Student: The target is a stress responsive protein from Hyphomicrobiales, possibly just one domain of it: MADPLLHCVFFRRKADVGDKALLALYGAFDHFVNGFDGASDFRAGPNESPEGLHRGFRDGFVIGFDSPEARDCYLEDPDHKALGARLIEMIDGGVEGLLVFDMAL

The starting design is a 66-residue minibinder: SEDDLLDVIAEATEENKVEAGERLYHVAKAQGFSPEETVDVIKAQGGDLMDKIADLFLYFVIVYNI

Computed backbone of the complex, before any changes:
């Protein structure tokens, strides 16, 4: 049986993106995750770690997946692709403003 | 193999560059090439079209992984 995992996404937000716009997008992610088989527990928020240790990655979210297969299906889903397209517009620096860490549990 | 990436690149044009970028993402993922390795292969072909395709590939790396 494949191990469950935590899909962690951290990013640098563009200076002109406010909390309200980001929270609205997080609501859409939460709704999608709640309806997706093998995905659960969408959690999002600002980085509250001590000053100087965040490297500019002040925002992020995590999603639980039952298996790597569930994560792969989620990432390839057209509705996830649409959510990702909305989020990329909020990220400063493209790939340099993004950190994806998938932790096997 | 790198040949699978080169096959997609050989078919790329200004008209299909978005599709080419997305296809490169899926080929690179299937073959186990990192985004950095894939960008290196694309840019090694040279030219403005390939620079655009590398940017589009990176766009899909982001979109498909967040």
């Amino acid at each position: 049986m494949a191990d469950p995992l935590l899909h962690c996404v951290f990013f640098r937000r563009k200076a002109d993106v406010g909390d309200k716009a980001l929270l609205a997008l997080y609501g859409a992610f939460d709704h999608f995750v709640n309806g997706f088989d093998g995905a659960s527990d969408f959690r999002a928020g600002p980085n509250e770690s001590p000053e100087g240790l965040h490297r500019g990655f002040r925002d992020g979210f995590v999603i639980g997946f039952d298996s790597p297969e569930a994560r792969d299906c989620y990432l390839e889903d057209p509705d996830h692709k649409a959510l990702g397209a909305r989020l990329i517009e909020m990220i400063d620096g493209g790939v340099e403003g993004l950190l994806v860490f998938d932790m096997a549990l | 193999s790198e040949d699978d990436l080169l096959d997609v690149i050989a078919e790329a044009t200004e008209e299909n560059k978005v599709e080419a970028g997305e296809r490169l993402y899926h080929v690179a993922k299937a073959q186990g090439f990192s985004p950095e390795e894939t960008v290196d292969v694309i840019k090694a072909q040279g030219g403005d079209l390939m620079d655009k395709i590398a940017d589009l590939f990176l766009y899909f790396v982001i979109v498909y992984n967040i």

Where do they meet?

Tutor: The site combines target helices, which supply L75, E76, H80, K81, G84, L87, I88 and V95, with strand residues such as H7, V9 and L98. The binder covers it with its fourth helix and terminal I66, while E22, H26 and K29 on its second helix make polar contacts with the target's K81 and E76. Every structure and binding effect we discuss is computed, not measured. Each mutant is made from, and compared with, the best design so far, which we call the incumbent.

Student: Take F60L+Y64F. The binder's F60 grazes the target's K81, and Y64 rests against E76 and K81. How does predicted affinity change?

Tutor: It falls sharply, and no reliable bound structure emerges. The pair removes an aromatic ring at 60 and a hydroxyl at 64, but we cannot tell which loss matters.

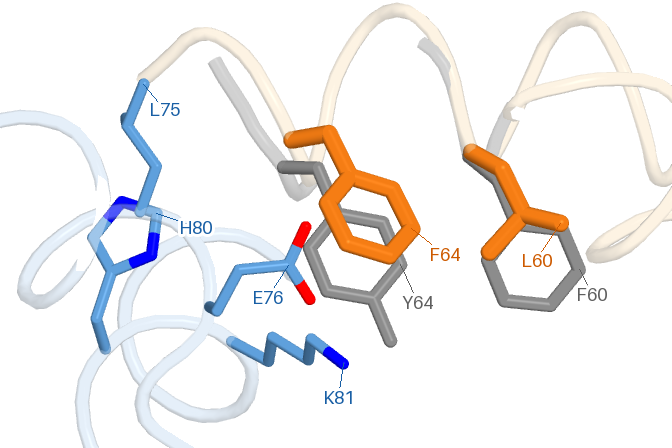
F60L+Y64F near the target's L75, E76, H80 and K81, with old side chains in gray, new ones in orange and target residues in blue. Throughout, dashed lines are the polar contacts of just the one model drawn; some don't hold up in repeat predictions, and the text doesn't count them.

Student: The binder's N65 lightly touches the target's H7, V9, L75, H80 and V100. Is N65Q predicted to be a poorer binder than the incumbent?

Tutor: Yes, a poorer one, although Q65 makes a backbone hydrogen bond to H7. Glutamine keeps the amide but adds a carbon, which may fit this spot less well.

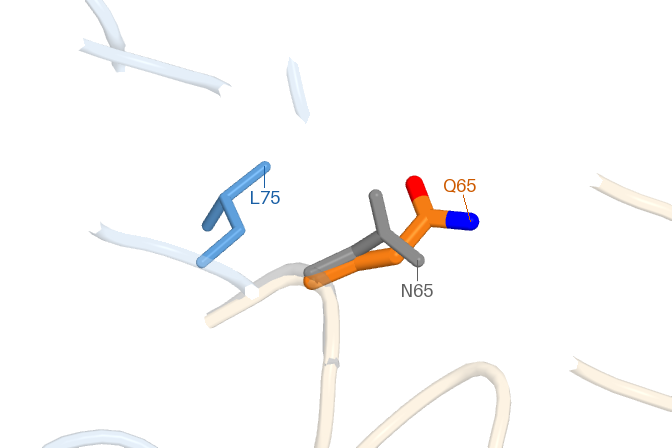
N65Q beside the target's L75.

Student: The binder's Y59 lies against the target's I88. Does Y59S make it less effective at binding in the model?

Tutor: Yes, less effective. Serine hardly reaches I88, so lost hydrophobic cover probably contributes. Elsewhere, Y64 gains a hydrogen bond to the target's K81 and the I66 backbone one to Y74, while H26 and K29 lose their bonds to E76.

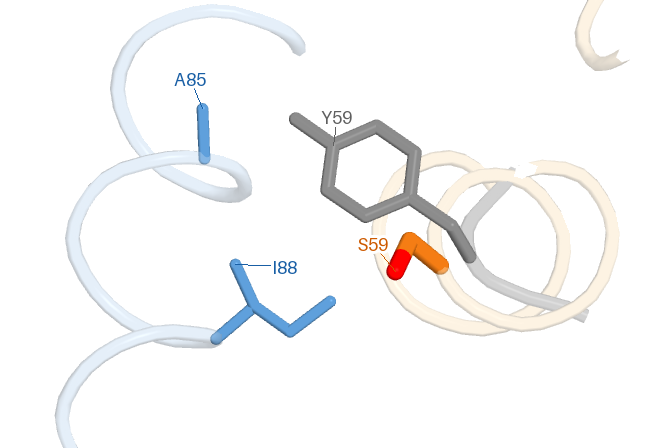
Y59S with the target's A85 and I88.

Student: What happens to predicted affinity with Y59F, at the same tyrosine over I88?

Tutor: It falls. F59 packs against both A85 and I88, and Y64 gains a hydrogen bond to K81, but K29 loses its salt bridge to E76. A ring alone seems insufficient, though no direct contact explains why the hydroxyl should matter.

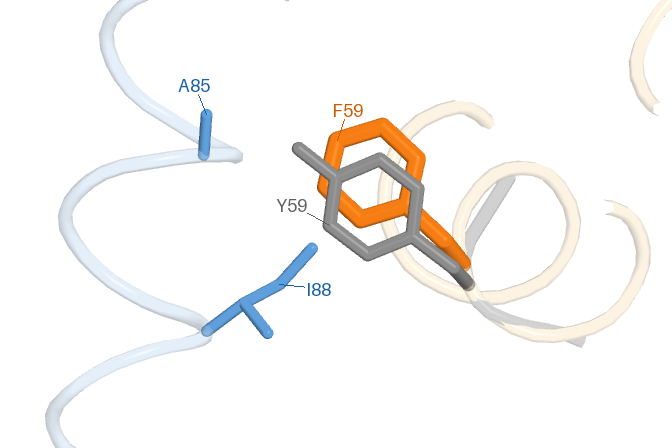
Y59F with the target's A85 and I88.

Student: The binder's H26 hydrogen bonds to the target's E76. Is H26S expected to be a poorer binder?

Tutor: Yes, poorer. S26 makes no lasting contact, probably because it is too short. The salt bridge from E22 to the target's K81 also disappears, although Y64 gains a hydrogen bond to that lysine.

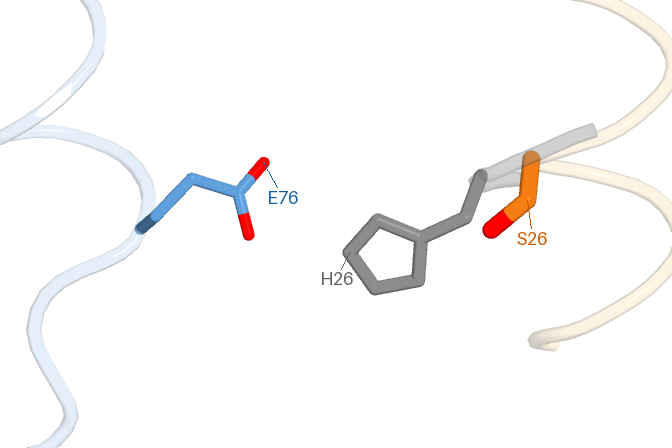
H26S near the target's E76.

Student: The binder's L58 sits against the target's V95. Does L58P render it less effective, by prediction?

Tutor: Yes, less effective. P58 only brushes V95, though V63 picks up contact with the target's G84. Proline offers less nonpolar reach and has no backbone NH for helical hydrogen bonding, so it may also disturb the fourth helix.

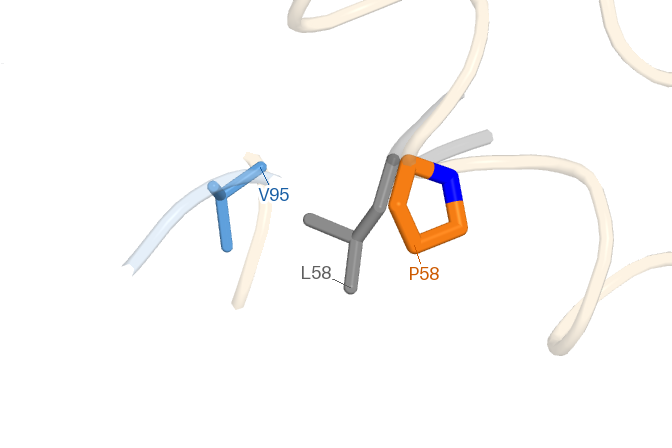
L58P beside the target's V95.

Student: Consider I62M+Y64M. The binder's I62 contacts the target's I88, G94, V95 and L98, and Y64 contacts E76 and K81. Describe the change in predicted affinity.

Tutor: It rises, and this mutant becomes the incumbent. M62 keeps the isoleucine's partners and adds I91, while M64 lies against L75 and E76. V63 gains G84, and I66 trades V9 for F29 and gains a backbone hydrogen bond to H7. H26 and K29 lose their bonds to E76, so those are evidently dispensable here. Flexible, unbranched methionines may follow this nonpolar surface better, but neither substitution can take the credit alone.

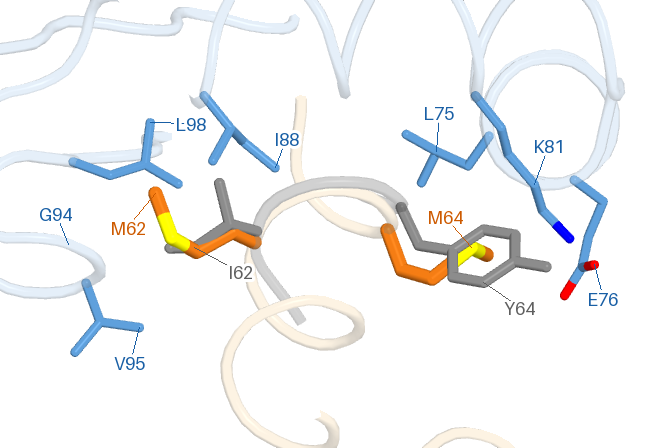
I62M+Y64M among the target's L75, E76, K81, I88, G94, V95 and L98.

Student: The binder's I66 now nestles among the target's F29, G84, L87, I88 and L98, with backbone hydrogen bonds to H7 and Y74. Is I66K a poorer binder in the model?

Tutor: Yes, far poorer, with no dependable placement on the target. The likely reason is the cost of taking a charged group out of water and into a largely hydrophobic pocket.

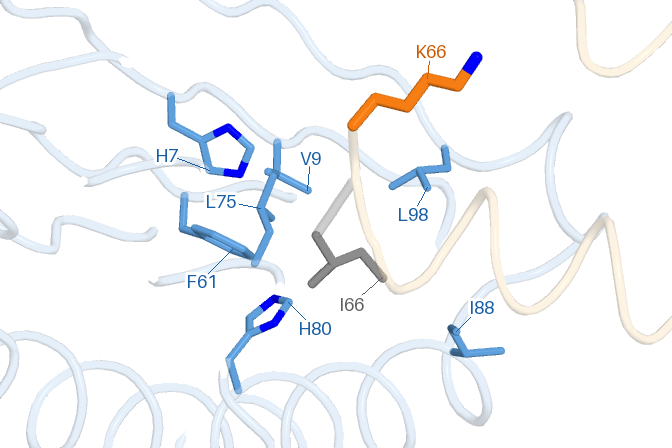
I66K laid onto the earlier design's pose, with the target's H7, V9, F61, L75, H80, I88 and L98.

Student: In this incumbent, N65 skims the target's H7, V9, L75 and V100. Is N65Q predicted to make this version less effective?

Tutor: Yes, less effective. Q65 adds only a faint touch on L98, and the binder's L58 loses its packing against V95. The longer side chain may nudge the helix out of position.

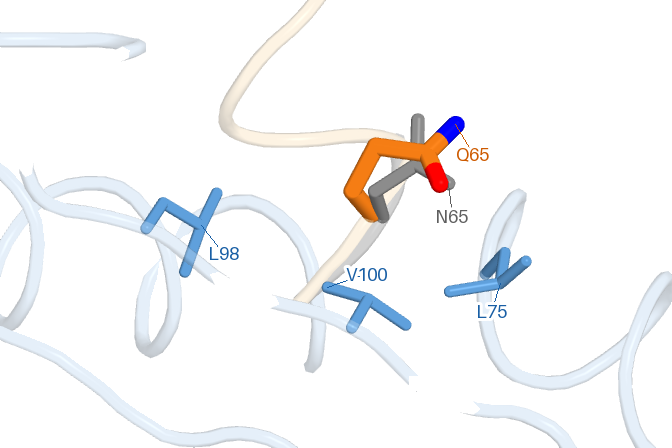
N65Q with the target's L75, L98 and V100.

Student: How does predicted affinity respond to I66A, at the isoleucine in the pocket of F29, L87, I88 and L98?

Tutor: It falls. A66 makes only glancing contacts, including V9, F29, F61 and L87. M64 also swaps L75 for K81, and V63 leaves G84. A methyl group probably leaves the pocket underfilled, so being nonpolar is not enough.

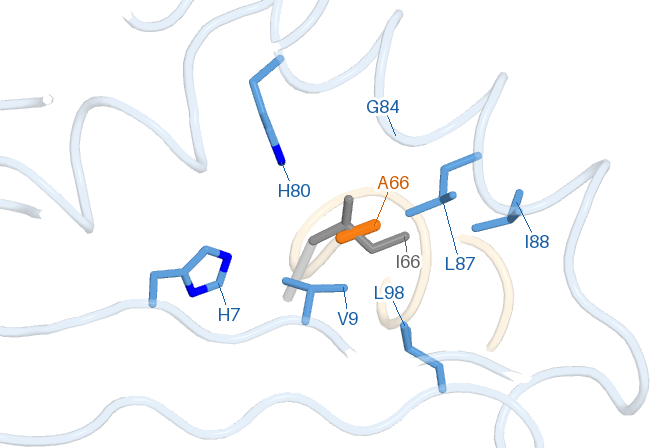
I66A with the target's H7, V9, H80, G84, L87, I88 and L98.

Student: Is N65I, replacing the asparagine that skims H7, V9, L75 and V100, expected to be a poorer binder?

Tutor: Yes, poorer. I65 does pack against the target's L98 and V100, and M64 gains K81, but V63 leaves G84 and the I66 backbone loses its hydrogen bond to Y74. As with glutamine, extra bulk here may unsettle the neighbors.

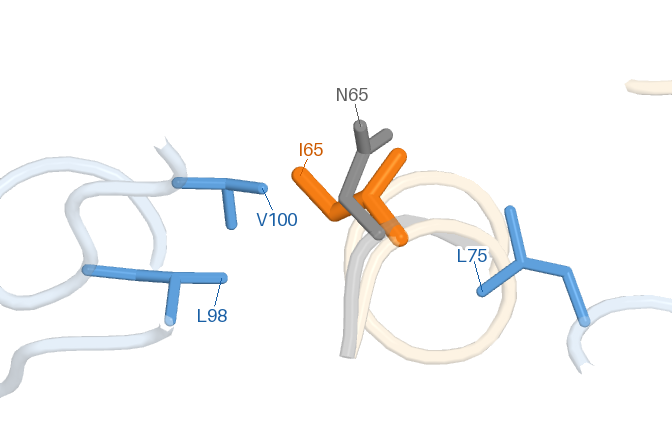
N65I with the target's L75, L98 and V100.

Student: In Y59L+M62V, the binder's Y59 starts on the target's I88, and M62 on I88, I91, G94, V95 and L98. Does the pair make modelled binding less effective?

Tutor: Yes, much less, and the model cannot settle on a bound arrangement. Both side chains shrink around I88, which plausibly strips cover from that patch, but their effects cannot be separated.

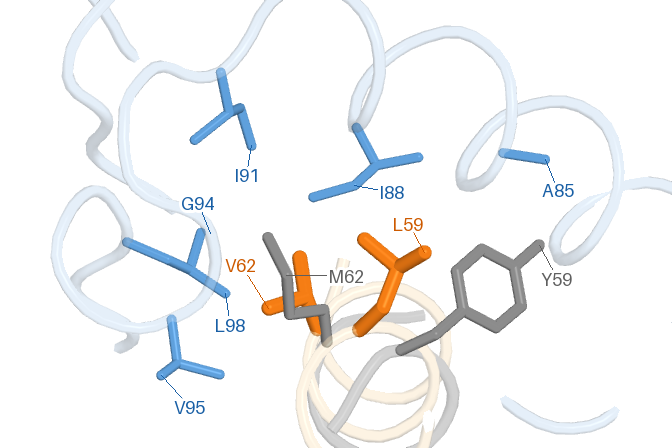
Y59L+M62V near the target's A85, I88, I91, G94, V95 and L98.

Student: The binder's V63 contacts the target's K81, G84 and I88. What does V63L do to predicted affinity?

Tutor: It raises it, so the incumbent now carries L63 along with both methionines. The leucine has the same partners, while I66 gives up G84. Glycine has no side chain, so the longer leucine may better fill the space above G84. Leucine also favors a helix more than valine does.

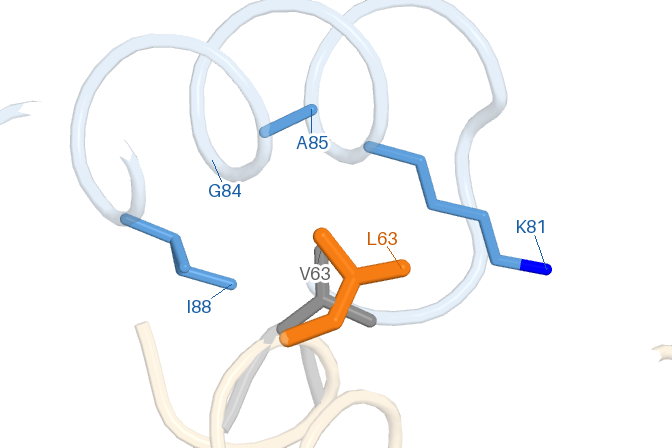
V63L with the target's K81, G84, A85 and I88.

Student: Is M62F, at the methionine touching I88, I91, G94, V95 and L98, predicted to be a poorer binder?

Tutor: Yes, far poorer, even though F62 touches the same residues. L58 loses V95, and the binder's E22 comes close to the target's E76, which is also negative. H26 regains its hydrogen bond to E76 and I66 regains G84, without rescuing the mutant. A rigid ring may force the binder to sit differently.

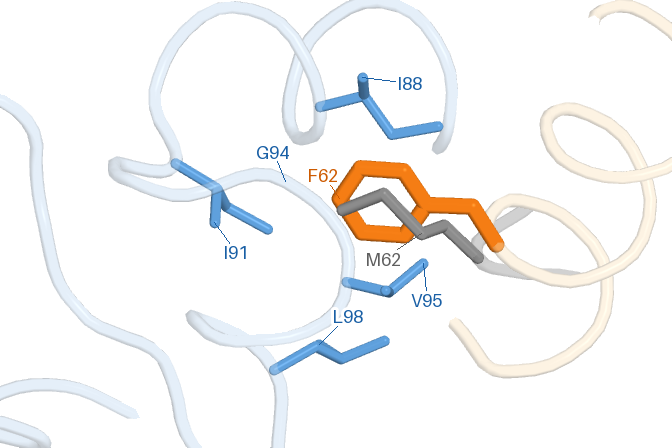
M62F among the target's I88, I91, G94, V95 and L98.

Student: The binder's R23, on the second helix, has no persistent contact with the target. Does R23K render it less effective in the model?

Tutor: No, about equally effective, and the incumbent stays. K23 makes no lasting contact either and keeps the positive charge, so probably little changes for the target.

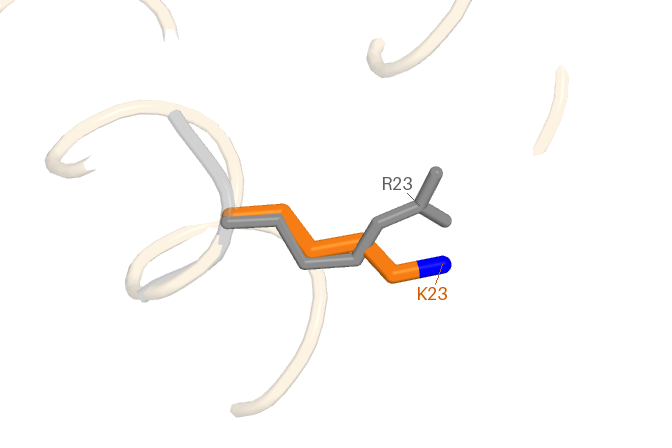
R23K, with no target residue close enough to be drawn.

Student: For E22F+L63F, the binder's E22 now just grazes the target's K81, and L63 rests on K81, G84 and I88. Describe the change in predicted affinity.

Tutor: It falls a long way. F22 finds no stable partner, and F63 keeps K81 and I88 but not G84. M64 loses L75 and E76, and I66 loses F29. The ring at 63 may pry the helix away, though the substitution at 22 could contribute too.

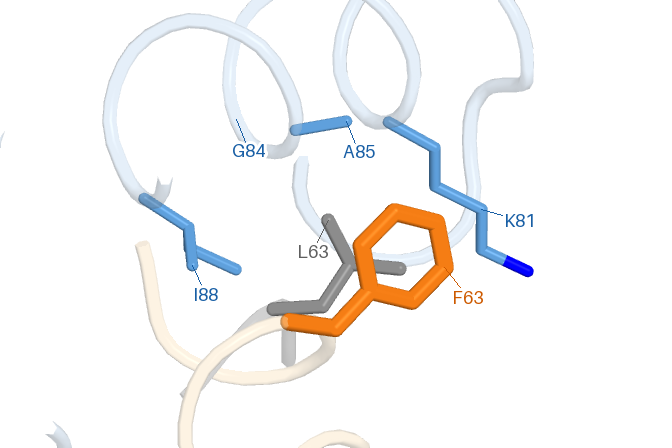
The L63F substitution with the target's K81, G84, A85 and I88.

Student: The binder's Y25, also on the second helix, has no regular partner on the target. Is Y25R expected to be a poorer binder?

Tutor: No, a better one, and R25 joins the incumbent. It makes no lasting contact either, so the interface does not explain the gain. An effect on the binder's own fold or overall charge is possible, but that is conjecture.

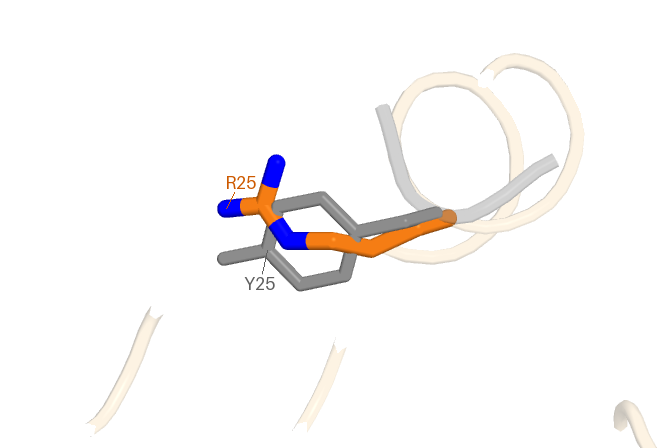
Y25R, with no target residue near enough to show.

Student: The binder's I9, in the first helix, makes no sustained contact with the target. Does I9L make predicted binding less effective?

Tutor: No, it is about as effective, so the incumbent keeps I9. L9 also stays off the target, and exchanging similar hydrophobic residues presumably preserves the fold.

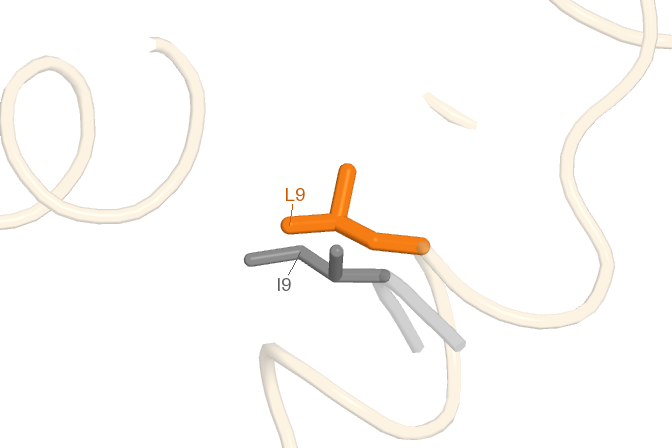
I9L, with no target residue within drawing range.

Student: In L63F+M64R, the binder's L63 starts on the target's K81, G84 and I88, and M64 on L75, E76 and K81. How does predicted affinity change?

Tutor: It falls steeply. F63 keeps the leucine's partners. R64 forms a salt bridge with E76, but it no longer packs against L75 and brings its positive charge close to K81. Repulsion and lost packing may outweigh the bridge. Both mutants containing F63 fare badly, but neither isolates it.

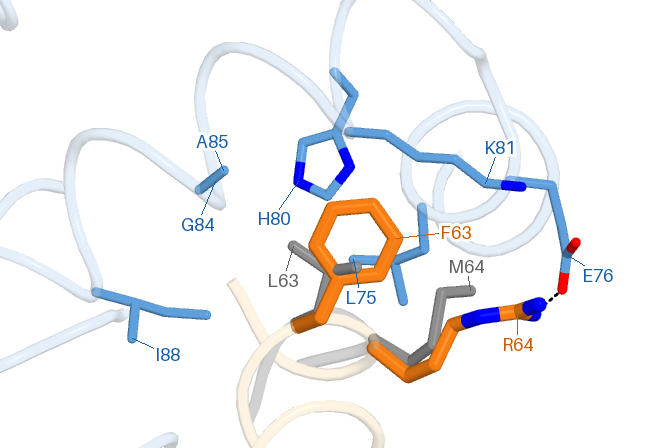
L63F+M64R with the target's L75, E76, H80, K81, G84, A85 and I88.

Student: Which design is best overall?

Tutor: The one carrying Y25R+I62M+V63L+Y64M. It is predicted to bind far better than the start, with a confidently modelled interface: SEDDLLDVIAEATEENKVEAGERLRHVAKAQGFSPEETVDVIKAQGGDLMDKIADLFLYFVMLMNI

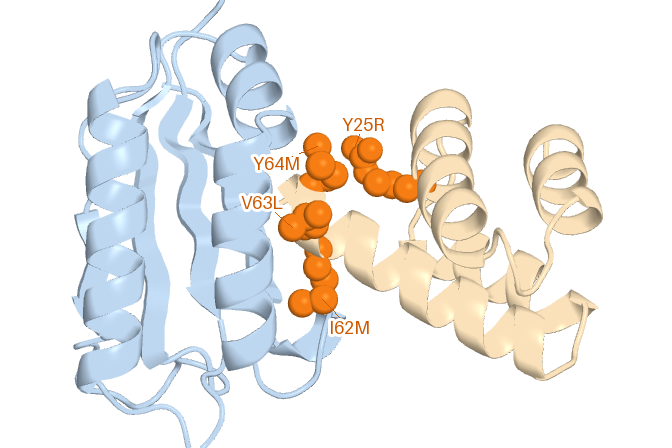
The whole final complex, with the target in pale blue, the binder in pale orange and side chains that differ from the start as orange spheres.

Student: So what does this target want from a binder?

Tutor: The predictions favor a helix presenting mostly nonpolar side chains of well-matched size. They favor leucine at binder position 58 against the target's V95, and tyrosine at 59 over I88. At 62, methionine spans I88, I91, G94, V95 and L98. At 63, leucine covers K81, G84 and I88. At 64, methionine lies along L75, E76 and K81, though its benefit appears only jointly with M62. The terminal isoleucine at 66 fills the pocket of F29, L87, I88 and L98, with its backbone hydrogen bonded to H7 and Y74. Asparagine is preferred at 65, and arginine at 25 helps for reasons the contacts leave open.

The predictions disfavor lysine or alanine at 66, proline at 58, serine or phenylalanine at 59, phenylalanine at 62 and added bulk at 65. Phenylalanine at 63 and arginine at 64 are suspect, though seen only in paired substitutions. Shortening H26 to serine hurts the starting design, yet the best design needs no salt bridge to E76 or K81. In these models, a close hydrophobic fit seems to matter more than added contacts or charge pairs.